Reading a nanobody against a DUF7793 domain, one candidate at a time

The target is a DUF7793 domain-containing protein from Flavobacteriaceae. Every structure and every change in binding described here is computed; none has been measured.

Target sequence: MKKSFENSYATYSLVNNILCVSYKKGQLITLPAAKKIVSDRLRLQDHISLPVLCNISDFQYANYAARNYLAHTGSLLTQAVAIVCADIEQQSMSTYFIDVCVPSVPTRVFLDEPSAFQFLHNYKKVRL
Starting nanobody, numbered sequentially along the chain: QVKLQQSGGGLVQPGGSLRLSCAASESIFSFLAMGWYRQAPGNQRELVATIIGKDKTFYADSVKGRFTISRDNAKNTVYLQMNNLEPGDTAVYYCNLERLLGDGPSREYWGQGTQVTVSS

Structure prediction before any mutation:
């Protein structure tokens, strides 16, 4: 069964037991949007906790209320979060937001998906 | 405590223009994002325009091409220039500033609101 989903704000796909969320271009993320993004992620996860990759390369803006929600309540059923940025400016801003919002789970910022997947691999469930 | 004092607004005919101002009580270099929200009766408050960092701007689709957000660092003031106004722009407009750095309990500050009414 294909494990992907799309709404107005993001696309979701399951890749090797890592949930990938890619934010869509042109969207303004306020609190209602953040709640929808999390709600749809939780439905896709069906009670299974997963490491999450958030690709924000096409992302424009989330206001403070949305960012704070994503960092705390939005961490439900996540083991760790990797944020993939398009450039160093986006990376610096994301690192600052992590320092301010203090996410509930291990959260790191990357400039490429391969490095992000390597980080998240450490948080996959350990057999036995 | 940062204080935000709004000015501008009022009654204007369709197609007209207004400029809203939001003066902060301290340097706006302290703020990551500076924006304008609006709320019409019975509706939720919605983001209209924001400046992020030095000069990155974002506009809601409904105002794109008609509204321009700007700032004057010397006056610690954020502006919203509203052109070609339509009756659907009628709302109370609020400025909002999000702190870049600092230890205070608040990360956001809101202006008192100013009424904009577009009617014939």
């Amino acid at each position: 069964m294909k494990k992907s989903f799309e709404n107005s704000y993001a696309t979701y796909s399951l890749v090797n037991n890592i949930l990938c969320v890619s934010y869509k271009k042109g969207q303004l993320i306020t609190l209602p949007a953040a709640k929808k993004i999390v709600s749809d992620r939780l439905r896709l996860q069906d009670h299974i906790s997963l490491p999450v990759l958030c690709n924000i390369s096409d992302f424009q803006y989330a206001n403070y209320a949305a960012r704070n929600y994503l960092a705390h309540t939005g961490s439900l059923l996540t083991q760790a979060v990797a944020i993939v940025c398009a450039d160093i400016e986006q990376q610096s801003m994301s690192t600052y937001f992590i320092d301010v919002c203090v996410p509930s789970v291990p959260t790191r910022v990357f400039l490429d998906e391969p490095s992000a997947f390597q980080f998240l691999h450490n948080y996959k469930k350990v057999r036995l | 405590q940062v204080k935000l004092q709004q000015s501008g607004g009022g009654l204007v005919q369709p197609g007209g223009s207004l400029r809203l101002s939001c003066a902060a009580s301290e340097s706006i270099f302290s703020f990551l994002a500076m924006g304008w929200y609006r709320q019409a009766p019975g509706n939720q408050r919605e983001l209209v325009a924001t400046i992020i960092g030095k000069d990155k701007t974002f506009y809601a689709d409904s105002v794109k091409g008609r509204f321009t957000i700007s700032r004057d660092n010397a006056k610690n003031t954020v502006y919203l220039q509203m052109n070609n106004l339509e009756p659907g722009d009628t709302a109370v407009y609020y400025c909002n500033l999000e702190r870049l750095l600092g230890d205070g309990p608040s990360r956001e500050y809101w202006g008192q609101g100013t009424q904009v009414t577009v009617s014939s």

1. Problem: What happens if the starting binder takes two substitutions, F58L in CDR2 and E108R near the end of CDR3? Solution: The pair is computed to be unfavorable, and the starting design stays the running best. In that design, F58 packs against the target's L28 and Q60, and E108 rests on the target's Y64. With both changes, the model finds no placement it trusts, so the new contacts can't be read. Reversing the charge at 108 is the more drastic change in chemistry and may be to blame, but the two edits are not separated.

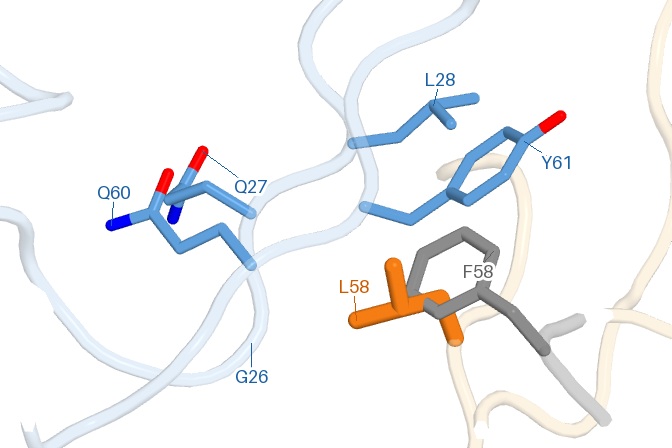
Close-up of F58L beside the target's L28, Q60 and Y61, with the old side chain gray, the new one orange and the target's residues blue. Dashes in these pictures mark polar contacts in a single prediction; a bond that most other predictions lack is treated as absent in the text.

2. Problem: Does the binder gain from an aromatic residue in CDR1 and a slightly smaller one in CDR2, through L32Y and I52V? Solution: Predicted affinity rises, and both substitutions are carried forward. Y32 packs on the target's M93 and F97, just as L32 did, and V52 still packs on the target's Y61. Around them, L47 adds contact with T30, E98 hydrogen-bonds to Y61 and L100 reaches M93. Tyrosine's ring probably suits this mostly nonpolar patch, though the gain belongs to the pair.

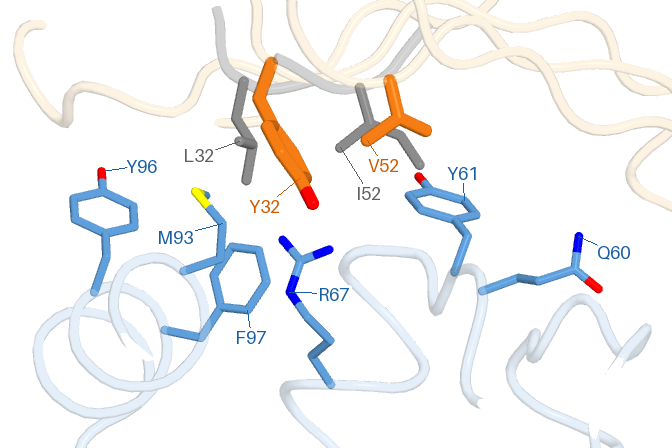
Close-up of L32Y and I52V near the target's Y61, M93, Y96 and F97.

3. Problem: Can CDR1 and CDR3 be reworked together, with Y32N, L101I, G102L and R107K? Solution: This candidate is predicted to bind more weakly than the running best, and none of its substitutions is kept. Y32 had packed on the target's M93 and F97, while N32 only grazes Y96. K107 loses the contact R107 made with Y64, and I101 and L102 add only faint touches. Asparagine is small and polar, so it likely offers less to a greasy patch than tyrosine does, but four edits share this result.

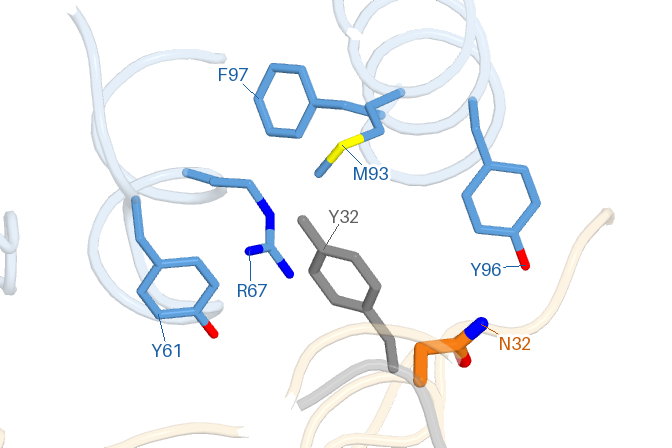
Close-up of Y32N near the target's M93, Y96 and F97.

4. Problem: What if the large aromatic residue in CDR2 becomes a small polar one, through F58N alone? Solution: By the model, this candidate is more likely to bind, and N58 enters the running best. F58 had packed on the target's L28, Q60 and Y61; N58 touches only Q60 but also hydrogen-bonds to it. Elsewhere, Y32 moves its packing from M93 and F97 to Y96, and L101 now packs on D99. A polar side chain plausibly pairs well with the polar Q60, and this gain can be credited to a single edit.

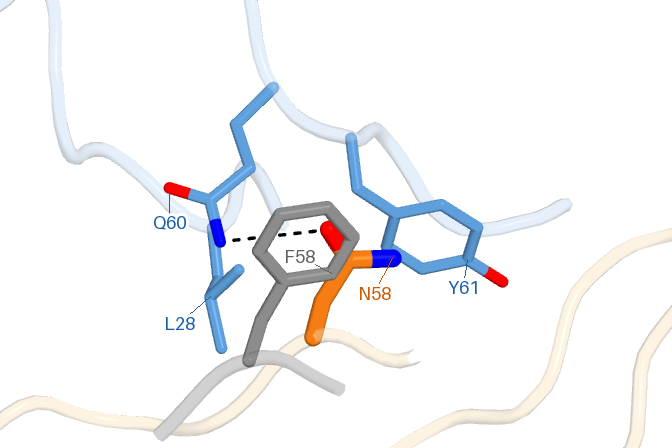
Close-up of F58N beside the target's L28, Q60 and Y61.

5. Problem: How does the binder respond to Y59K in CDR2 combined with E98Q and L101M in CDR3? Solution: Predicted affinity falls steeply, and the running best is unchanged. There, E98 packs on the target's Y64 and forms a salt bridge with R67, L101 packs on Y96, D99 and V100, and Y59 makes only slight contact with L28 and Q60. The altered binder gets no dependable placement. Glutamine is neutral and cannot form that salt bridge, which may matter most, although the trio was tried only as a group.

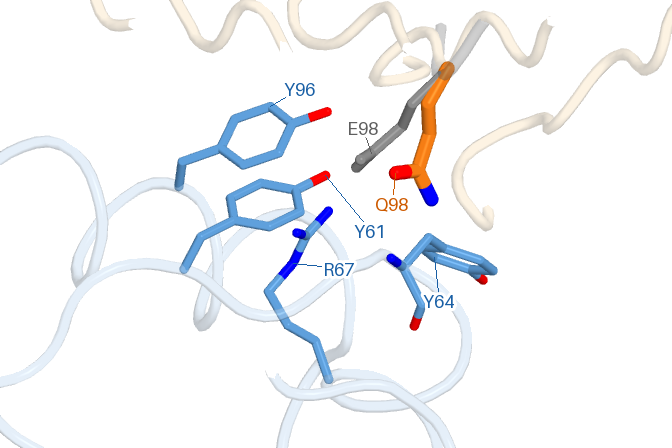
Close-up of E98Q, laid onto the earlier design's pose, near the target's Y64, R67 and Y96.

6. Problem: Is the tyrosine at 59 in CDR2 replaceable by a flexible, nonpolar side chain, as in Y59M? Solution: Predicted affinity is essentially unchanged, so the running best keeps Y59. Both residues brush lightly against the target's L28 and Q60, and no other contact changes. A side chain that contributes so little at the interface probably leaves little to win or lose by this swap.

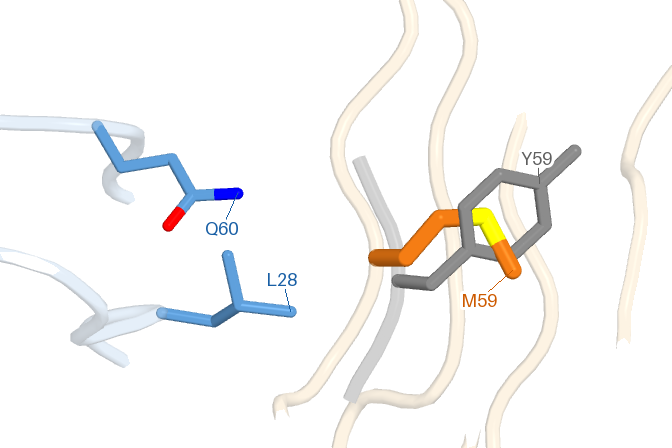
Close-up of Y59M beside the target's L28 and Q60.

7. Problem: What do Y32G in CDR1, T50S and V52I in CDR2, and L101Y in CDR3 do together? Solution: The combination is computed to be highly unfavorable, and it is dropped. The binder shifts on the target. G32 makes no lasting contact where Y32 had packed on Y96, and S50 only skims Y61, where T50 had packed. Y101 leaves Y96, D99 and V100 for S92 and M93, while I52 still packs on Y61. Glycine has no side chain to replace the tyrosine's ring, a likely part of the loss, but the other edits may share in it.

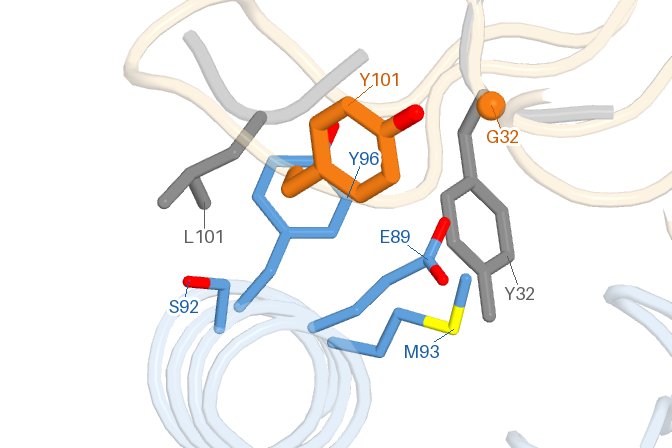
Close-up of L101Y and Y32G, with the old binder laid onto the new pose, near the target's S92, M93 and Y96.

8. Problem: Would the binder tolerate Y32F in CDR1 along with R99G, L100I and R107L in CDR3? Solution: It is less likely to bind than the running best, by the model, and all four substitutions are set aside. F32 keeps the ring and packs on the target's Y96 and M93, and L107 still packs on Y64 while adding V100. On the other side of the ledger, the backbone hydrogen bond from R99 to Y96 disappears, and L101 loses its packing on D99 and V100. Those losses probably outweigh the added nonpolar contact, with no way to assign them to one edit.

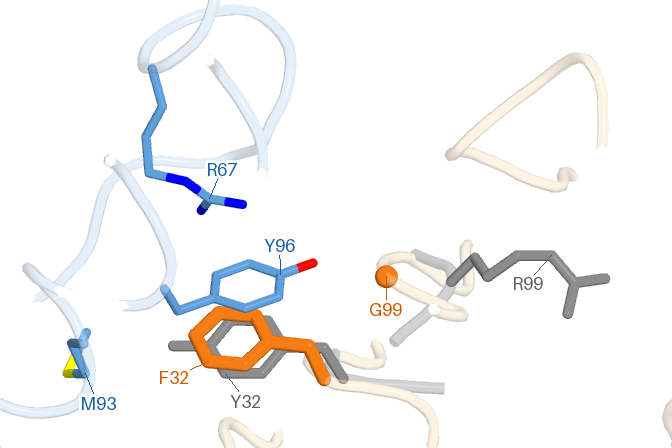
Close-up of Y32F and R99G near the target's M93 and Y96.

9. Problem: What follows when a nonpolar residue in CDR3 becomes a long, positively charged one, through L100R alone? Solution: This substitution is predicted to bind more tightly, and R100 joins the running best. The contacts do not explain why: L100 touched the target's Y96 only lightly, and R100 does the same. The gain does belong to this one edit.

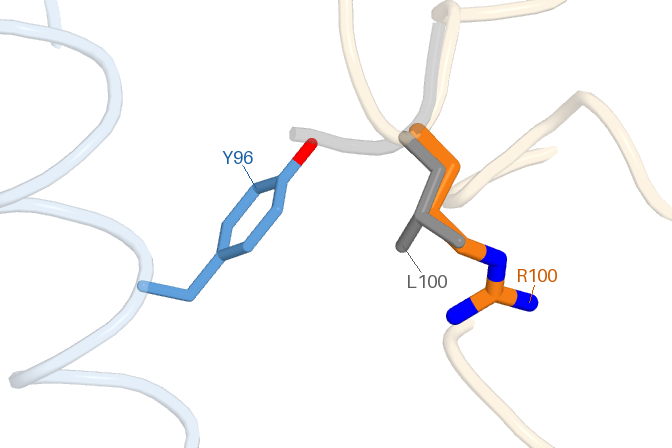
Close-up of L100R beside the target's Y96.

10. Problem: Can three neighbors in CDR3 that make no steady contact be put to use, through G104S, P105R and S106A? Solution: Predicted affinity is higher, and all three changes are retained. S104 forms a backbone-to-backbone hydrogen bond with the target's D99. A106 packs on Y64 and hydrogen-bonds to it through its own backbone, while R105 barely meets V100. Nearby, R100 now packs on Y96 and forms a salt bridge with D99, though R107 gives up Y64. The pairing of opposite charges likely helps, but the three edits cannot be ranked.

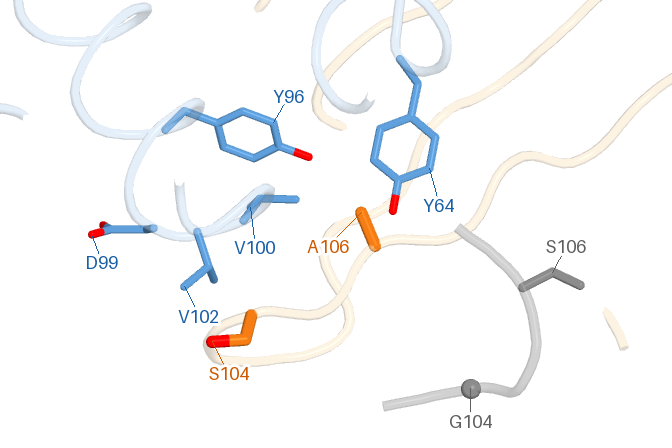
Close-up of S106A and G104S, with the old binder laid onto the new pose, near the target's Y64, D99 and V100.

11. Problem: Does position 100 in CDR3 need its charge, or will a compact nonpolar residue do, as in R100V? Solution: The substitution is computed to be unfavorable, so R100 stays. R100 packs on the target's Y96 and V100 and forms a salt bridge with D99. V100 of the binder keeps only a backbone hydrogen bond to Y96. R99 and R107 pick up contacts with Y96 and Y64, but E98 stops packing on Y96 and A106 stops packing on Y64. Valine is uncharged and cannot answer D99, which is probably a large part of the loss.

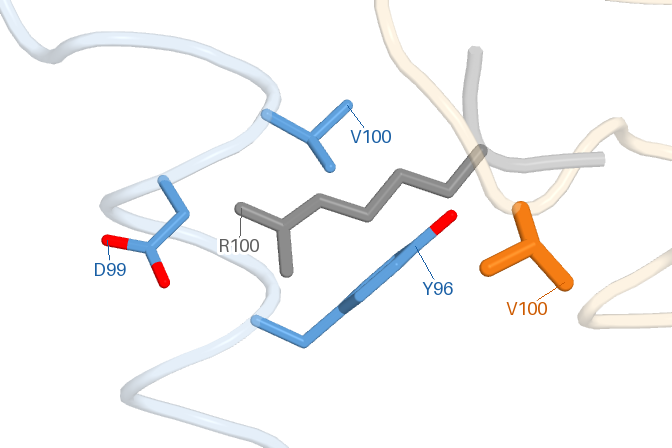
Close-up of R100V near the target's Y96, D99 and V100.

12. Problem: How much depends on M34L in CDR1 and on D103P and S104G in CDR3? Solution: Very little, by the model: predicted affinity is about level, and the running best stands as it was. Residue 34 has no steady contact with the target before or after. D103 and P103 both graze D99. G104 makes the same backbone-to-backbone hydrogen bond with D99 that S104 made, which is reasonable because that bond does not involve the side chain.

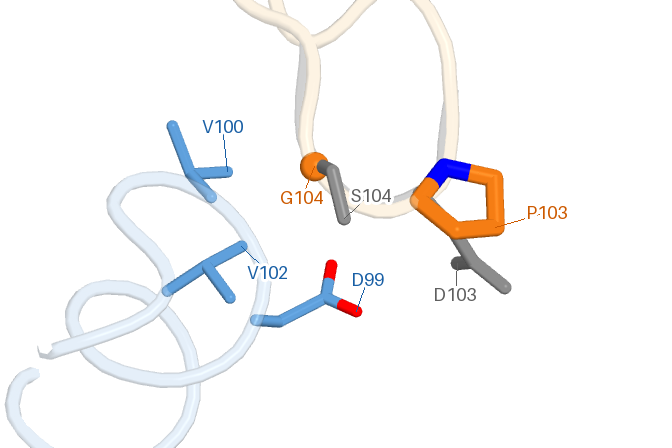
Close-up of S104G and D103P near the target's D99, V100 and V102.

13. Problem: Would a run of aromatic residues in CDR3 serve better, with E98W, R99F and R100F? Solution: The candidate is predicted to bind far more weakly, and the running best holds. E98 had packed on the target's Y64 and Y96, with a hydrogen bond to Y96 and a salt bridge with R67; R100 had paired with D99. No reliable placement emerges for the aromatic version. It removes three charged residues at once, two of them in salt bridges, and that is the likeliest source of trouble.

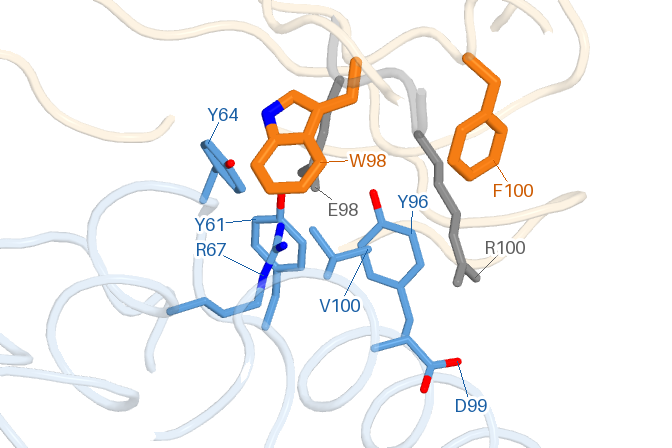
Close-up of E98W and R100F, laid onto the earlier design's pose, near the target's Y64, R67, Y96 and D99.

14. Problem: What if F29S in CDR1 and N58F in CDR2 are joined by D103P and S104G in CDR3? Solution: This candidate is more likely to bind, by the model, and all four substitutions become part of the running best. F58 packs on the target's Q60, Y61 and M93, where N58 had only light contacts with L28, Q60 and Y61. S29 touches nothing steadily, as F29 did before it, and the contacts at 103 and 104 hold. The large nonpolar ring at 58 probably helps by covering more of the surface, but F29S was never tested apart from it.

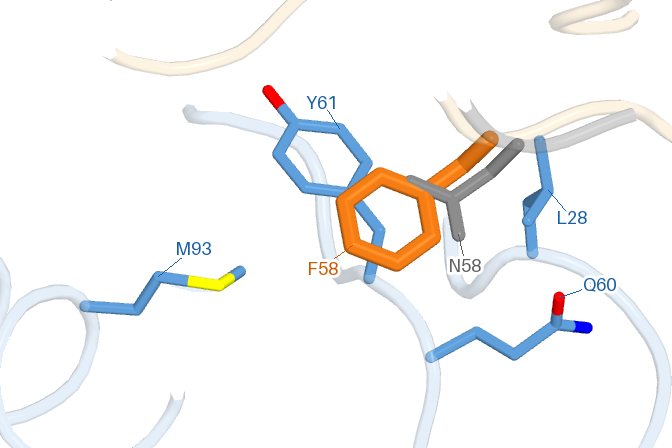
Close-up of N58F beside the target's Q60, Y61 and M93.

15. Problem: Can nonpolar side chains take over at several sites, through Y32L, V52I, R100I and A106S, the last adding a small polar group? Solution: Predicted affinity drops sharply, and none of the four is adopted. L32 packs on the target's M93, Y96 and F97, more residues than Y32 touched, and I52 keeps its hold on Y61. I100 still packs on Y96 and V100 but loses the salt bridge with D99. S106 only skims Y64, E98 lets go of Y96, and F58 parts from M93. The lost charge pairing is a likely contributor, not a proven sole cause.

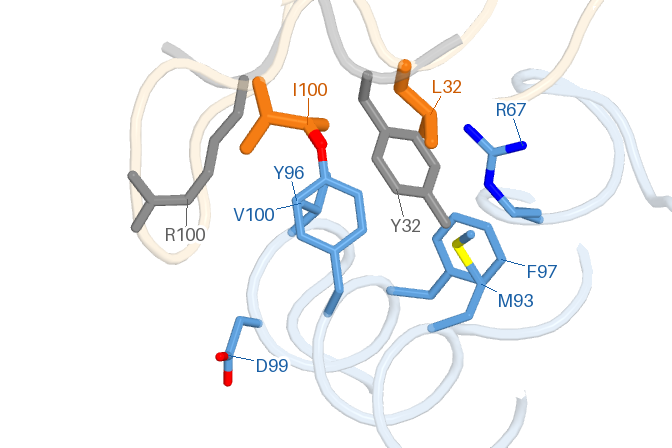
Close-up of Y32L and R100I near the target's M93, Y96, F97 and D99.

16. Problem: What does the CDR1 tyrosine contribute by itself, when Y32G is the only change? Solution: Removing it is computed to be strongly unfavorable, and Y32 remains. Its packing on the target's Y96 vanishes and the whole binder shifts. E98 loses its salt bridge with R67 and its contacts with Y96. The binder's Y59 and D61 gain contacts with the target's Q60 and G26, evidently not enough to compensate. Glycine has no side chain to fill the space, so the tyrosine probably helps hold the binder in place.

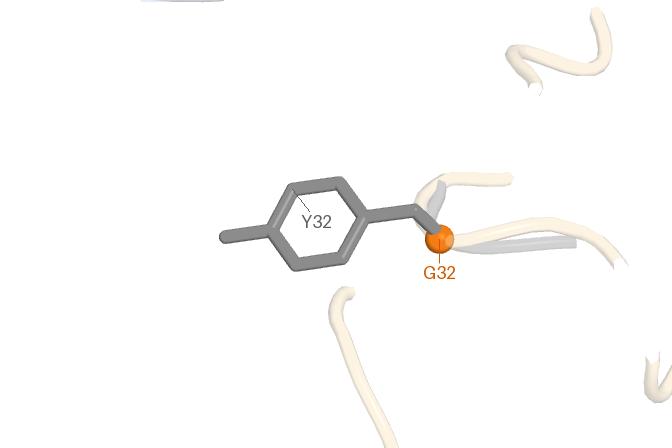
Close-up of Y32G, with the old binder laid onto the new pose and no target residue close enough to be drawn.

17. Problem: What happens when the charge at 98 in CDR3 is reversed, with E98K, and the nearby arginine becomes nonpolar, with R105L? Solution: The pair is far less likely to bind, by the model, and is left behind. E98 packs on the target's Y64 and Y96, hydrogen-bonds to Y96 and forms a salt bridge with R67, whereas R105 barely reaches V100. The new version has no trustworthy placement. Lysine would set a positive charge against the positive R67, a likely cause, though R105L came with it.

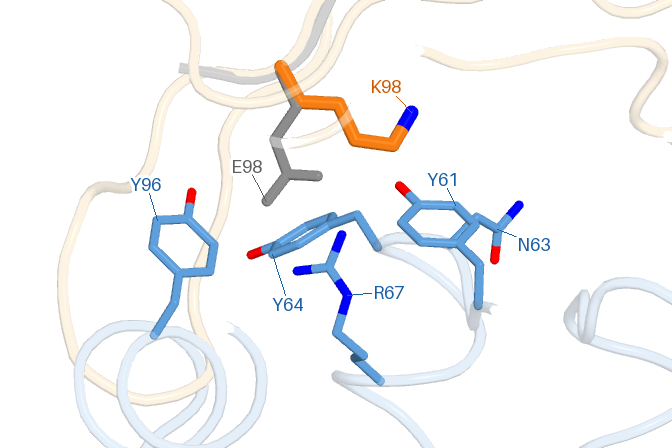
Close-up of E98K, laid onto the earlier design's pose, near the target's Y64, R67 and Y96.

18. Problem: Is there room for K56H in CDR2 together with G104W and R105V in CDR3? Solution: Predicted affinity is much lower, and the running best is untouched. In it, K56 packs on the target's E89, G104 shares a backbone-to-backbone hydrogen bond with D99, and R105 lightly touches V100. With the three substitutions, the modelled complex has no settled arrangement. Tryptophan is far bulkier than glycine and may crowd the contact at D99, but the edits were not tried singly.

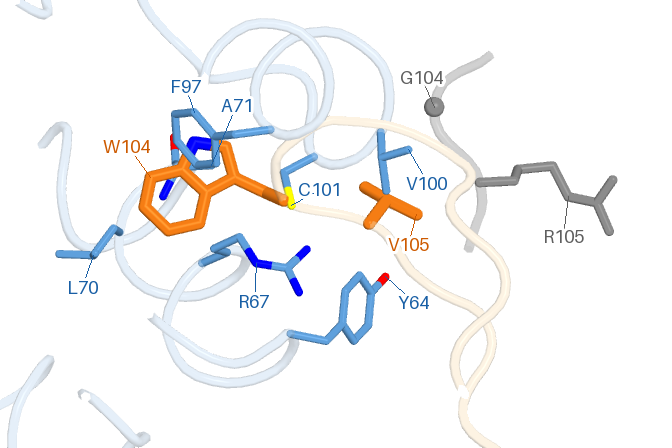
Close-up of G104W and R105V, laid onto the earlier design's pose, near the target's Y64, R67, F97 and V100.

The overall best is the candidate from paragraph 14, predicted to bind far more tightly than the starting design. It differs from the start by F29S, L32Y, I52V, L100R, D103P, P105R and S106A; positions 58 and 104 have returned to their original F and G.

Final nanobody: QVKLQQSGGGLVQPGGSLRLSCAASESISSFYAMGWYRQAPGNQRELVATIVGKDKTFYADSVKGRFTISRDNAKNTVYLQMNNLEPGDTAVYYCNLERRLGPGRAREYWGQGTQVTVSS

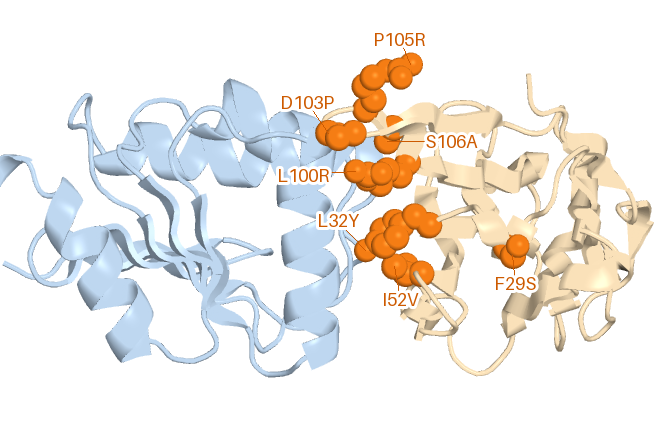
The whole final complex, with the target pale blue, the binder pale orange and the side chains that differ from the start shown as orange spheres.

What this target wants from a binder

The predictions favor a charged CDR3 set against a helical face of the target. Position 100 has the clearest evidence: arginine helps when introduced alone, valine hurts when tried alone, and the final model pairs R100 with D99. Position 98 appears to want a negative charge facing R67. Glutamine, tryptophan and lysine all appear there in candidates that fare far worse, but always with other edits.

In CDR1, position 32 favors a tyrosine against Y96. Glycine alone is strongly unfavorable, while asparagine, phenylalanine and leucine appear only in weaker combinations, so their own effects stay uncertain. In CDR2, position 58 depends on its surroundings: asparagine helps by itself in one design, and phenylalanine returns in a later group that also improves. Small nonpolar residues at 52 keep packing on Y61, and position 59 tolerates methionine.

Near the end of CDR3, a small residue at 104 preserves the backbone bond to D99, and alanine at 106 sits well against Y64. The predictions advise against giving up the charges at 98 and 100, emptying position 32, or placing a bulky residue at 104, with the last resting on a single combined trial.